Interviewer: The target is a HEPN domain protein, or possibly one domain of it: MSEIDDLLRKAQRKLGAAKKLLGLEEYEDAISRAYYCIFHASKAALASENSFPKTHEGTLREFGLHFVKEKKLPRELGIIFSDAKSLRETADYALRPVLGSEDAEWIVEAAERFLKSVSEYLKRPS

The starting binder is a nanobody: EVQLVESGGGLVQTGGSLRLSCTASGSTSRFFLMGWYRQVPGTQYELVAGITRFGNIDYEDSVKGRFTISRDNAKNTLYLQMNSLKPEDTGMYYCAGLYISEFRTSWGQGTQVTVSS

Backbone model:
């Protein structure tokens, strides 16, 4: 049982939670869970390159260096990760609700795409 | 389907400036990313500058500090201010809007930028 498999399973659980929260119209919570799907998937990818950054900013940077700059994954995944991080920060720090259904729907779909792309990459023979 | 129309290309000397515009026929709120792509010789398109739905901006390394992307949502228009132009910036520039679902893309027709020495 590998750390990569554990991280991918954790990412899948976060996506499932995000979808349920979206259906309950709990948009900020759905946004948070979807972001953590992306985060754990990115850590699974980085673990495959023996990279273990300790911060969210470091994880984003290392993902860009190892997978986007090296053209192992589409550049759009790095853009998704950066945008999702900003959205989650807005959801966490806003004193008033500023995020709605369109924001939550976007990040849940983005997280699903991100996880699928990373999972498919990690299953390919070397 | 949202239509994208570019303008602002042309011939300019090294060190010069151009401003590209991209006007959308309708709301761009469904694009996850709008951006400017240029065609690298062969078949590959390269993202030059992009702005996301939530305002995050991404620049290709070779244009950072020289190009500025911006948008005016009231006019459904995306801009690329291109300063300190180099011959290497010569190419066909396309405005594109990307949907998150399967990365479907709406493309403009392109506008030529030519930088002479």
């Amino acid at each position: 049982m590998s750390e990569i498999d554990d991280l991918l399973r954790k990412a899948q659980r976060k996506l499932g939670a995000a979808k349920k929260l979206l259906g309950l119209e709990e948009y900020e919570d759905a946004i948070s869970r979807a972001y953590y799907c992306i985060f754990h998937a990115s850590k699974a990818a980085l673990a495959s390159e023996n990279s273990f950054p300790k911060t969210h900013e470091g994880t984003l940077r290392e993902f860009g260096l190892h997978f986007v700059k090296e053209k192992k994954l589409p550049r759009e995944l790095g853009i998704i990760f950066s945008d999702a991080k900003s959205l989650r920060e807005t959801a966490d720090y806003a004193l008033r609700p500023v995020l709605g259904s369109e924001d939550a729907e976007w990040i849940v779909e983005a997280a699903e795409r991100f996880l699928k792309s990373v999972s498919e990459y990690l299953k390919r023979p070397s | 389907e949202v239509q994208l129309v570019e303008s602002g290309g042309g011939l300019v000397q090294t060190g010069g400036s151009l401003r590209l515009s991209c006007t959308a026929s309708g709301s761009t709120s469904r694009f996850f990313l709008m951006g400017w792509y240029r065609q690298v010789p062969g078949t590959q398109y390269e993202l030059v500058a992009g702005i996301t739905r939530f305002g995050n901006i991404d620049y290709e390394d070779s244009v950072k500090g020289r190009f500025t992307i911006s948008r005016d949502n009231a006019k459904n228009t995306l801009y690329l201010q291109m300063n300190s132009l180099k011959p290497e910036d010569t190419g066909m520039y396309y405005c594109a809007g990307l949907y998150i679902s399967e990365f479907r893309t709406s493309w403009g027709q392109g506008t030529q930028v030519t930088v002479s020495s």

How does it sit?

Designer: Structures and binding outcomes here are all computed, not measured. Numbering runs sequentially along each chain, not by an antibody scheme.

The binder lies against a mostly helical surface. F32 in CDR1, F54 in CDR2, and I100 and F103 in CDR3 cover a hydrophobic patch around the target's I79, I80 and W106. Nearby, the binder's T52 and N56 hydrogen-bond to the target's D83, and its D58 forms a salt bridge with the target's R75.

Interviewer: What does the change N56R do to binding?

Designer: It is predicted to impair it. The binder's N56 hydrogen-bonds to the target's D83 and S86. Arginine might seem a natural partner for aspartate, but this mutant has no reliable pose, so the contacts cannot explain the loss.

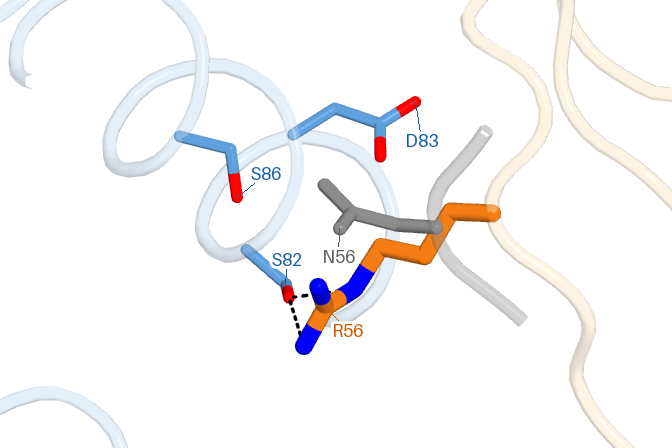
N56R near the target's S82, D83 and S86, with the old side chain gray, the new one orange and target residues blue. These views use one predicted model apiece and draw its polar contacts as dashes; the text goes by what most predictions agree on, which may be fewer bonds.

Interviewer: Does F54G compromise binding relative to the parent, our best design so far?

Designer: Yes, the prediction is worse. The CDR2 ring rests against the target's D83, L87, D103 and W106. With glycine, the binder's placement becomes uncertain, plausibly because that covering surface is gone and the loop is more flexible.

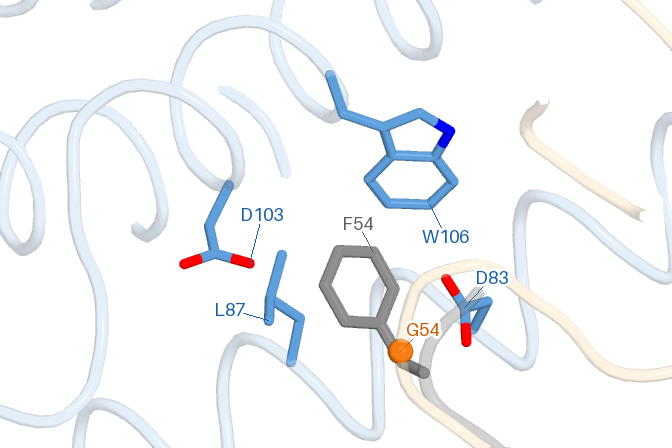
F54G with the target's D83, L87, D103 and W106.

Interviewer: Does F103I weaken the interaction?

Designer: No, the modelled interaction is essentially unaffected. Phenylalanine touches the target's I80 and R113, while isoleucine makes no lasting contact, and some packing on the target's E76 and D103 also goes. A new backbone hydrogen bond from the binder's I100 to the target's R113 may compensate. We keep the parent.

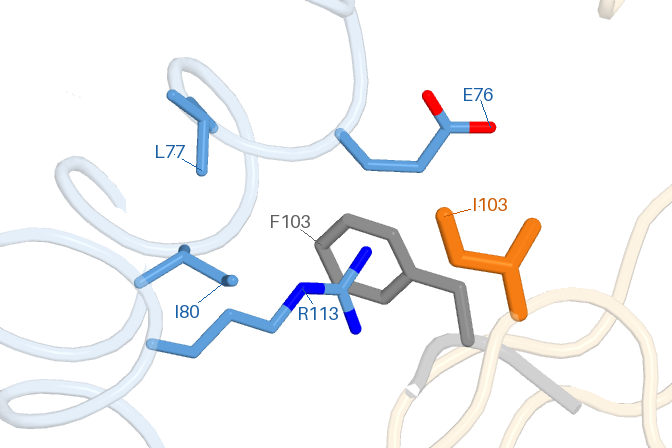
F103I with the target's E76, L77, I80 and R113.

Interviewer: What is the expected effect of F32I, R53P, D58S and S101Y together?

Designer: They are expected to diminish binding greatly, and no dependable pose emerges. The mutant gives up the ring over the hydrophobic patch and the side chains forming salt bridges with the target's E102 and R75. It also alters a residue whose backbone bonds to the target's E109. No one change can be singled out.

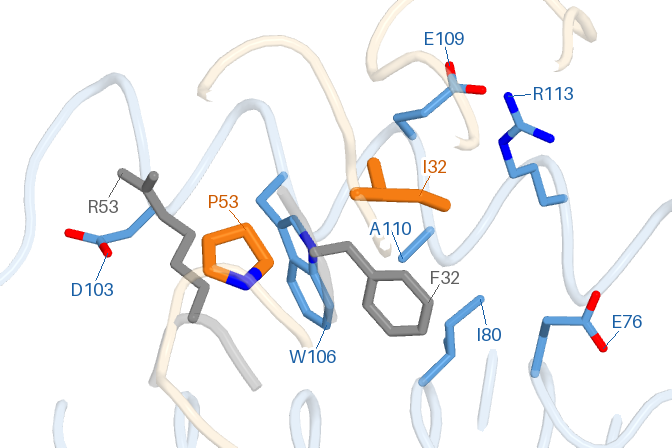
F32I and R53P with target residues including E76, I80, D103 and W106.

Interviewer: Rate D58S, I100L, E102Q and F103A as positive, negative or null for affinity.

Designer: Negative, the prediction suggests, with the pose unresolved. The binder's E102 only grazes the target's R113, but D58 pairs with the target's R75, and I100 and F103 both cover the target's I80. Disturbing both areas may be too much.

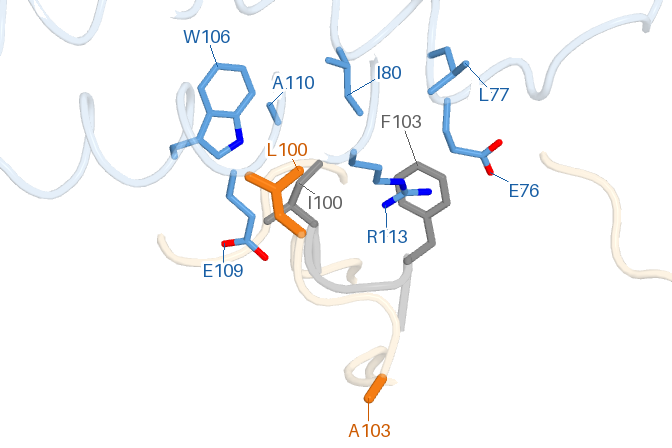
I100L and F103A with target residues including I80, W106, A110 and R113.

Interviewer: Is the mutant with R53G, L98F, I100S and F103E an improvement or a regression?

Designer: A large predicted regression, without a trustworthy pose. Polar side chains replace two hydrophobic ones on the target's I80, which probably suits that surface poorly. But the mutant also removes the arginine paired with the target's E102 and enlarges the residue against its E76.

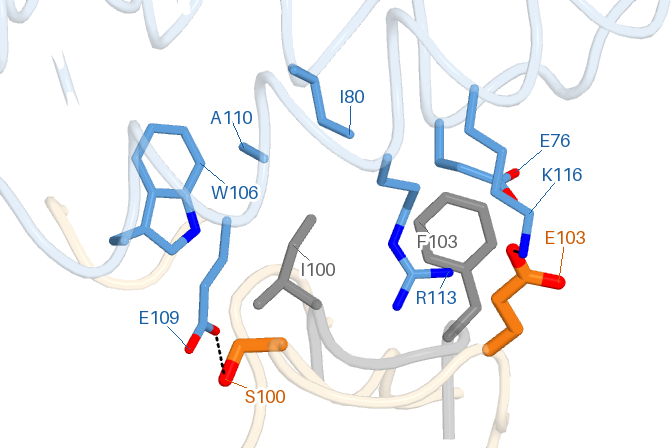
I100S and F103E with target residues including I80, W106, E109 and R113.

Interviewer: What does E102A in the binder do?

Designer: It leaves predicted binding about unchanged. The glutamate only brushes the target's R113, and alanine brushes R113 and E109, with small contact shifts elsewhere. This CDR3 side chain seems to contribute little. The parent stays.

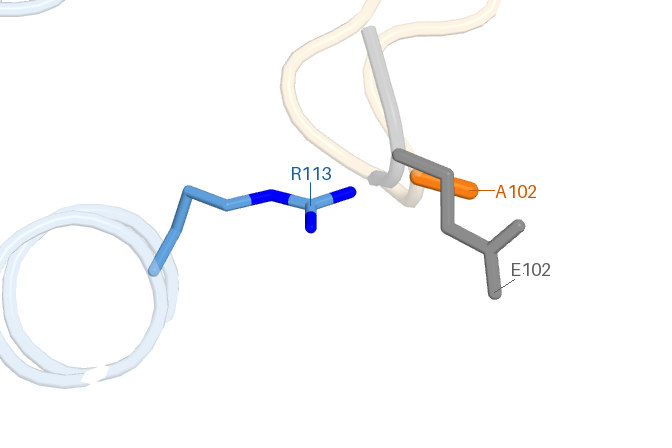
The binder's E102A beside the target's R113.

Interviewer: Does T52S compromise binding?

Designer: No, it's a predicted improvement and becomes the parent. Serine keeps the hydrogen bond from CDR2 to the target's D83 but drops threonine's packing against it. Losing the methyl group may ease the fit, though the contacts show no obvious gain.

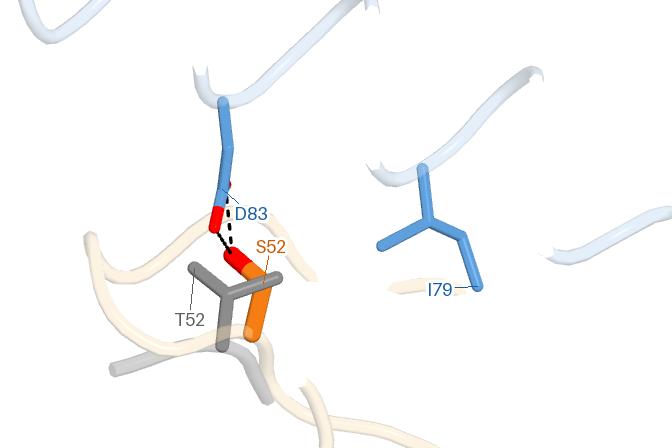
T52S with the target's I79 and D83.

Interviewer: Do F32N, L33W, D58Y and S101Y weaken the interaction?

Designer: Yes, severely in the prediction, and the binder has no clear placement. A small amide replaces the ring on the patch, a bulky tryptophan replaces the leucine on the target's I79, and the target's R75 loses its acidic partner. The binder's S101 has little contact to lose. The causes cannot be separated.

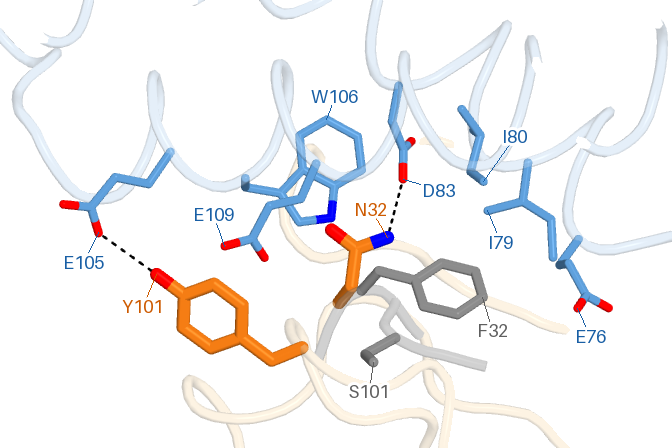
F32N and S101Y with target residues including I79, I80, W106 and E109.

Interviewer: What should we expect from F32Y, R53K, N56R and S101R?

Designer: They are expected to enhance binding, and all four enter the parent. The binder's Y32 still covers the target's I80 and W106, and adds hydrogen bonds to D83 and the I79 backbone. R56 trades asparagine's hydrogen bonds to the target's S82 and D83 for packing on both, a salt bridge to D83 and a hydrogen bond to S86.

R101 now rests on the target's E109, and the framework's E46 pairs with the target's K71. K53, however, loses arginine's contacts with the target's D83, D103 and W106.

Interviewer: So N56R behaves differently here?

Designer: Its surroundings differ, now including S52 and Y32. Alone in the starting design it is predicted to hurt, so context may matter, or its companions may outweigh it. The credit belongs to the set.

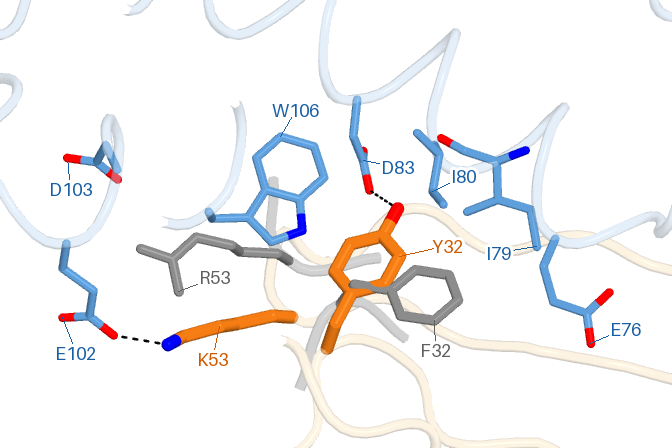
F32Y and R53K with target residues including I79, I80, D83 and W106.

Interviewer: How do Y32W, K53F, R56K and I100N rate for affinity?

Designer: Strongly negative, by prediction, and the pose shifts. The binder's W32 still covers the patch but lacks tyrosine's hydrogen bonds. K56 bonds only to the target's S82, N100 merely skims its W106 and E109, and F53 finds no stable partner. Losing the polar links to the target's D83 along with hydrophobic cover probably contributes.

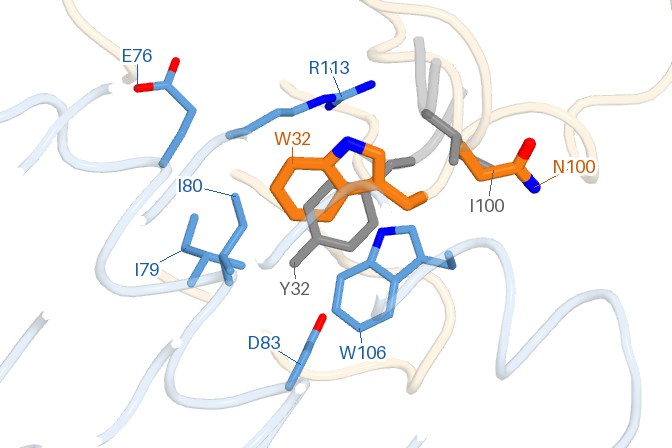
Y32W and I100N with target residues including I79, I80, D83 and W106.

Interviewer: Is R101Y an improvement or a regression?

Designer: A predicted regression. The CDR3 arginine lies against the target's E109, whereas tyrosine hardly reaches it. A long, positive side chain may suit that acidic neighbor better, although no salt bridge appears.

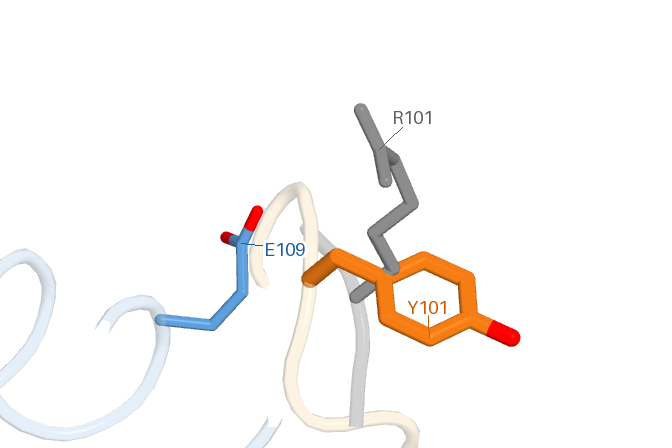
R101Y beside the target's E109.

Interviewer: What does T105Y do to binding?

Designer: It enhances predicted binding and joins the parent. This CDR3 threonine has no consistent contact with the target, while tyrosine hydrogen-bonds to the target's E76. The longer side chain apparently carries a hydroxyl across a gap that threonine cannot span.

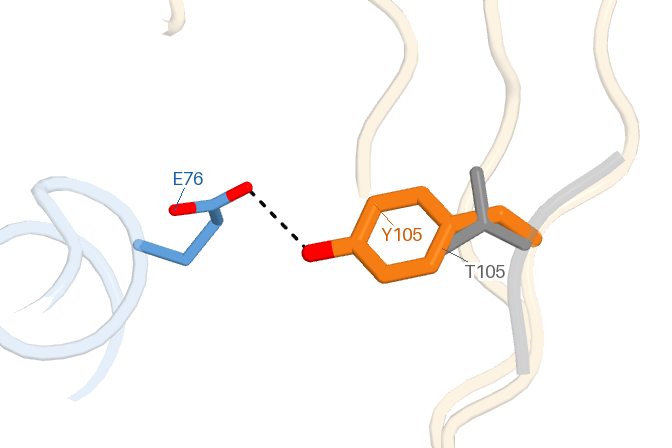
T105Y beside the target's E76.

Interviewer: Does F103L compromise binding?

Designer: Yes, heavily, according to the prediction. Leucine keeps contact with the target's R113 but leaves its I80. The binder's Y32 and R56 also lose packing on the target's D83, despite gains elsewhere on A110, E102 and L87. Isoleucine loses I80 too, with no predicted penalty in the starting design, so that contact alone cannot explain this. The wider rearrangement or the different parent may matter.

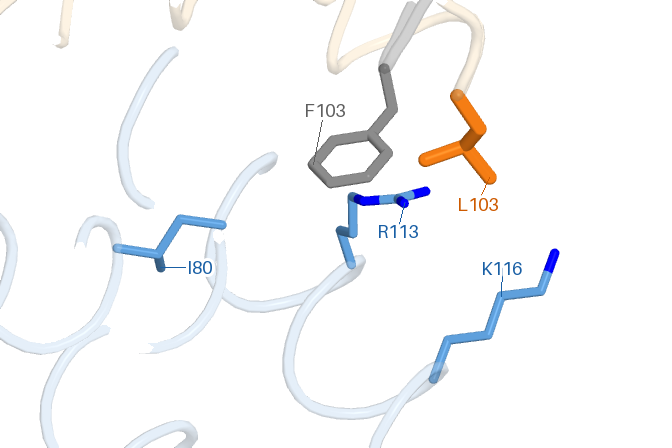
F103L with the target's I80, R113 and K116.

Interviewer: Do L33F, D58E, F103L and Y105R weaken the interaction?

Designer: Yes, the computed interaction is far weaker, with no settled pose. F103L is already costly alone. The other changes alter the residues meeting the target's I79, R75 and E76, but their own effects cannot be read from this mutant.

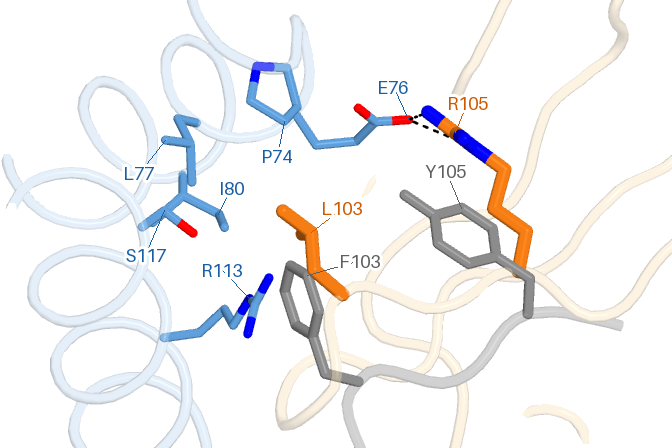
F103L and Y105R with target residues including E76, I80 and R113.

Interviewer: What is the expected effect of L98M, I100V, R101P and F103S?

Designer: They are expected to diminish binding sharply, and the pose is unreliable. These CDR3 positions meet the target from E76 across I80 and W106 to R113. Valine and serine offer less hydrophobic surface, and proline may distort the loop, but those are inferences about a combined change.

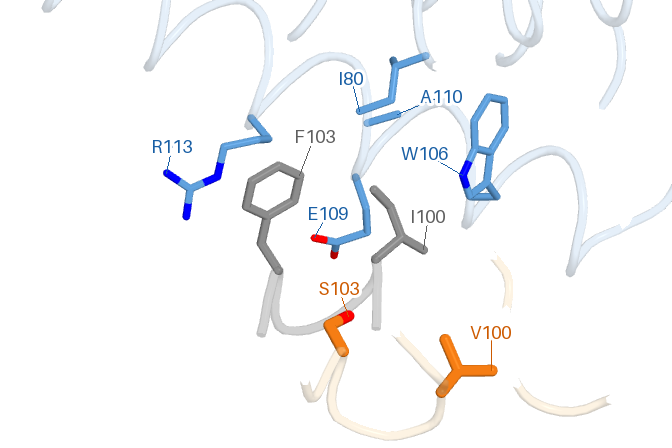
I100V and F103S, laid onto the parent's pose, with the target's I80, W106, E109, A110 and R113.

Interviewer: Is Y32E positive, negative or null for affinity?

Designer: Strongly negative in the prediction, with no convincing pose. Tyrosine covers the target's I80 and W106 while hydrogen-bonding to its D83. Glutamate removes the ring and would put a negative charge beside that aspartate, so lost packing and repulsion are both plausible.

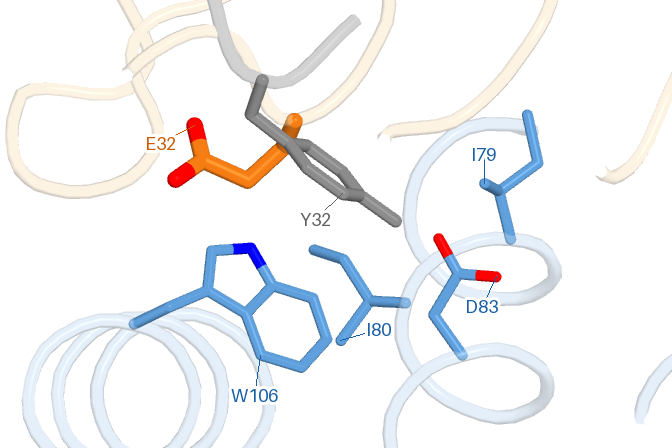
Y32E with the target's I79, I80, D83 and W106.

Interviewer: Is F103Q an improvement or a regression?

Designer: A predicted regression. Glutamine touches the target's R113 and hydrogen-bonds to it and to the E109 backbone, but leaves I80. Elsewhere, the binder's L98 gains contact with R113, while its Y37 and Y59 lose hydrogen bonds to the target's E76 and R75. The new bonds apparently do not repay those losses.

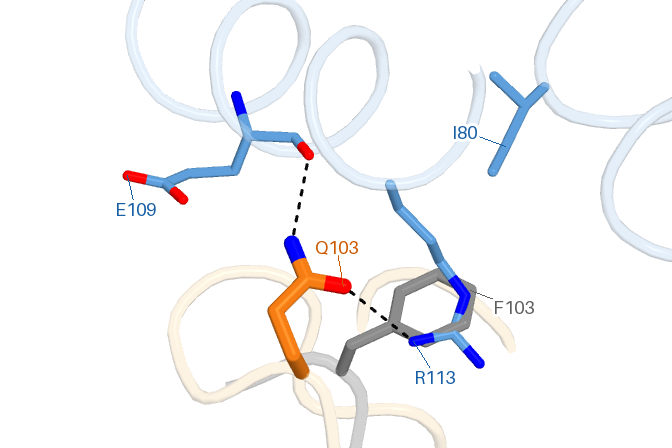
F103Q with the target's I80, E109 and R113.

Interviewer: Which design is best overall?

Designer: The one carrying F32Y, T52S, R53K, N56R, S101R and T105Y. It is predicted to bind far better than the start, with a confidently modelled interface: EVQLVESGGGLVQTGGSLRLSCTASGSTSRFYLMGWYRQVPGTQYELVAGISKFGRIDYEDSVKGRFTISRDNAKNTLYLQMNSLKPEDTGMYYCAGLYIREFRYSWGQGTQVTVSS

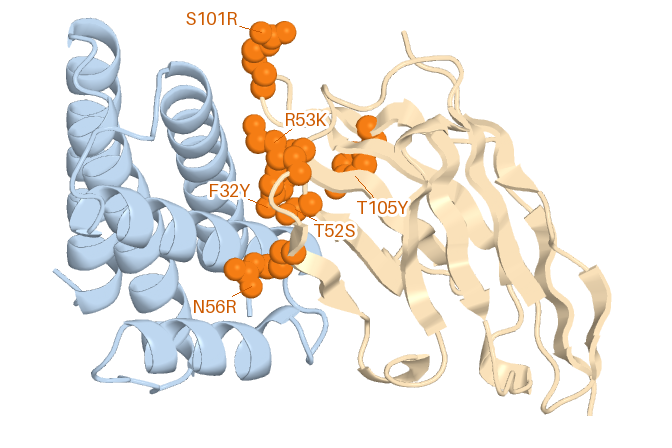
The final complex, with the target pale blue, the binder pale orange and side chains that differ from the start as orange spheres.

Interviewer: What does this target want from a binder?

Designer: The predictions favor hydrophobic cover over its I79, I80 and W106, supplied by the binder's Y32, L33, F54, I100 and F103. Around that, they favor well-placed polar partners. The target's D83 takes hydroxyls from Y32 and S52 and, in this setting, a positive charge from R56. Its E76 takes hydroxyls from Y105 and the framework's Y37, while its R75 and K71 pair with the acidic D58 and E46. At binder position 101, near the target's E109, arginine fares better than tyrosine.

They disfavor an acid at binder position 32, glycine at 54, and leucine or glutamine at 103 in the improved design. Combinations that strip hydrophobic cover or replace D58 also fare poorly, though their individual changes mostly remain untested.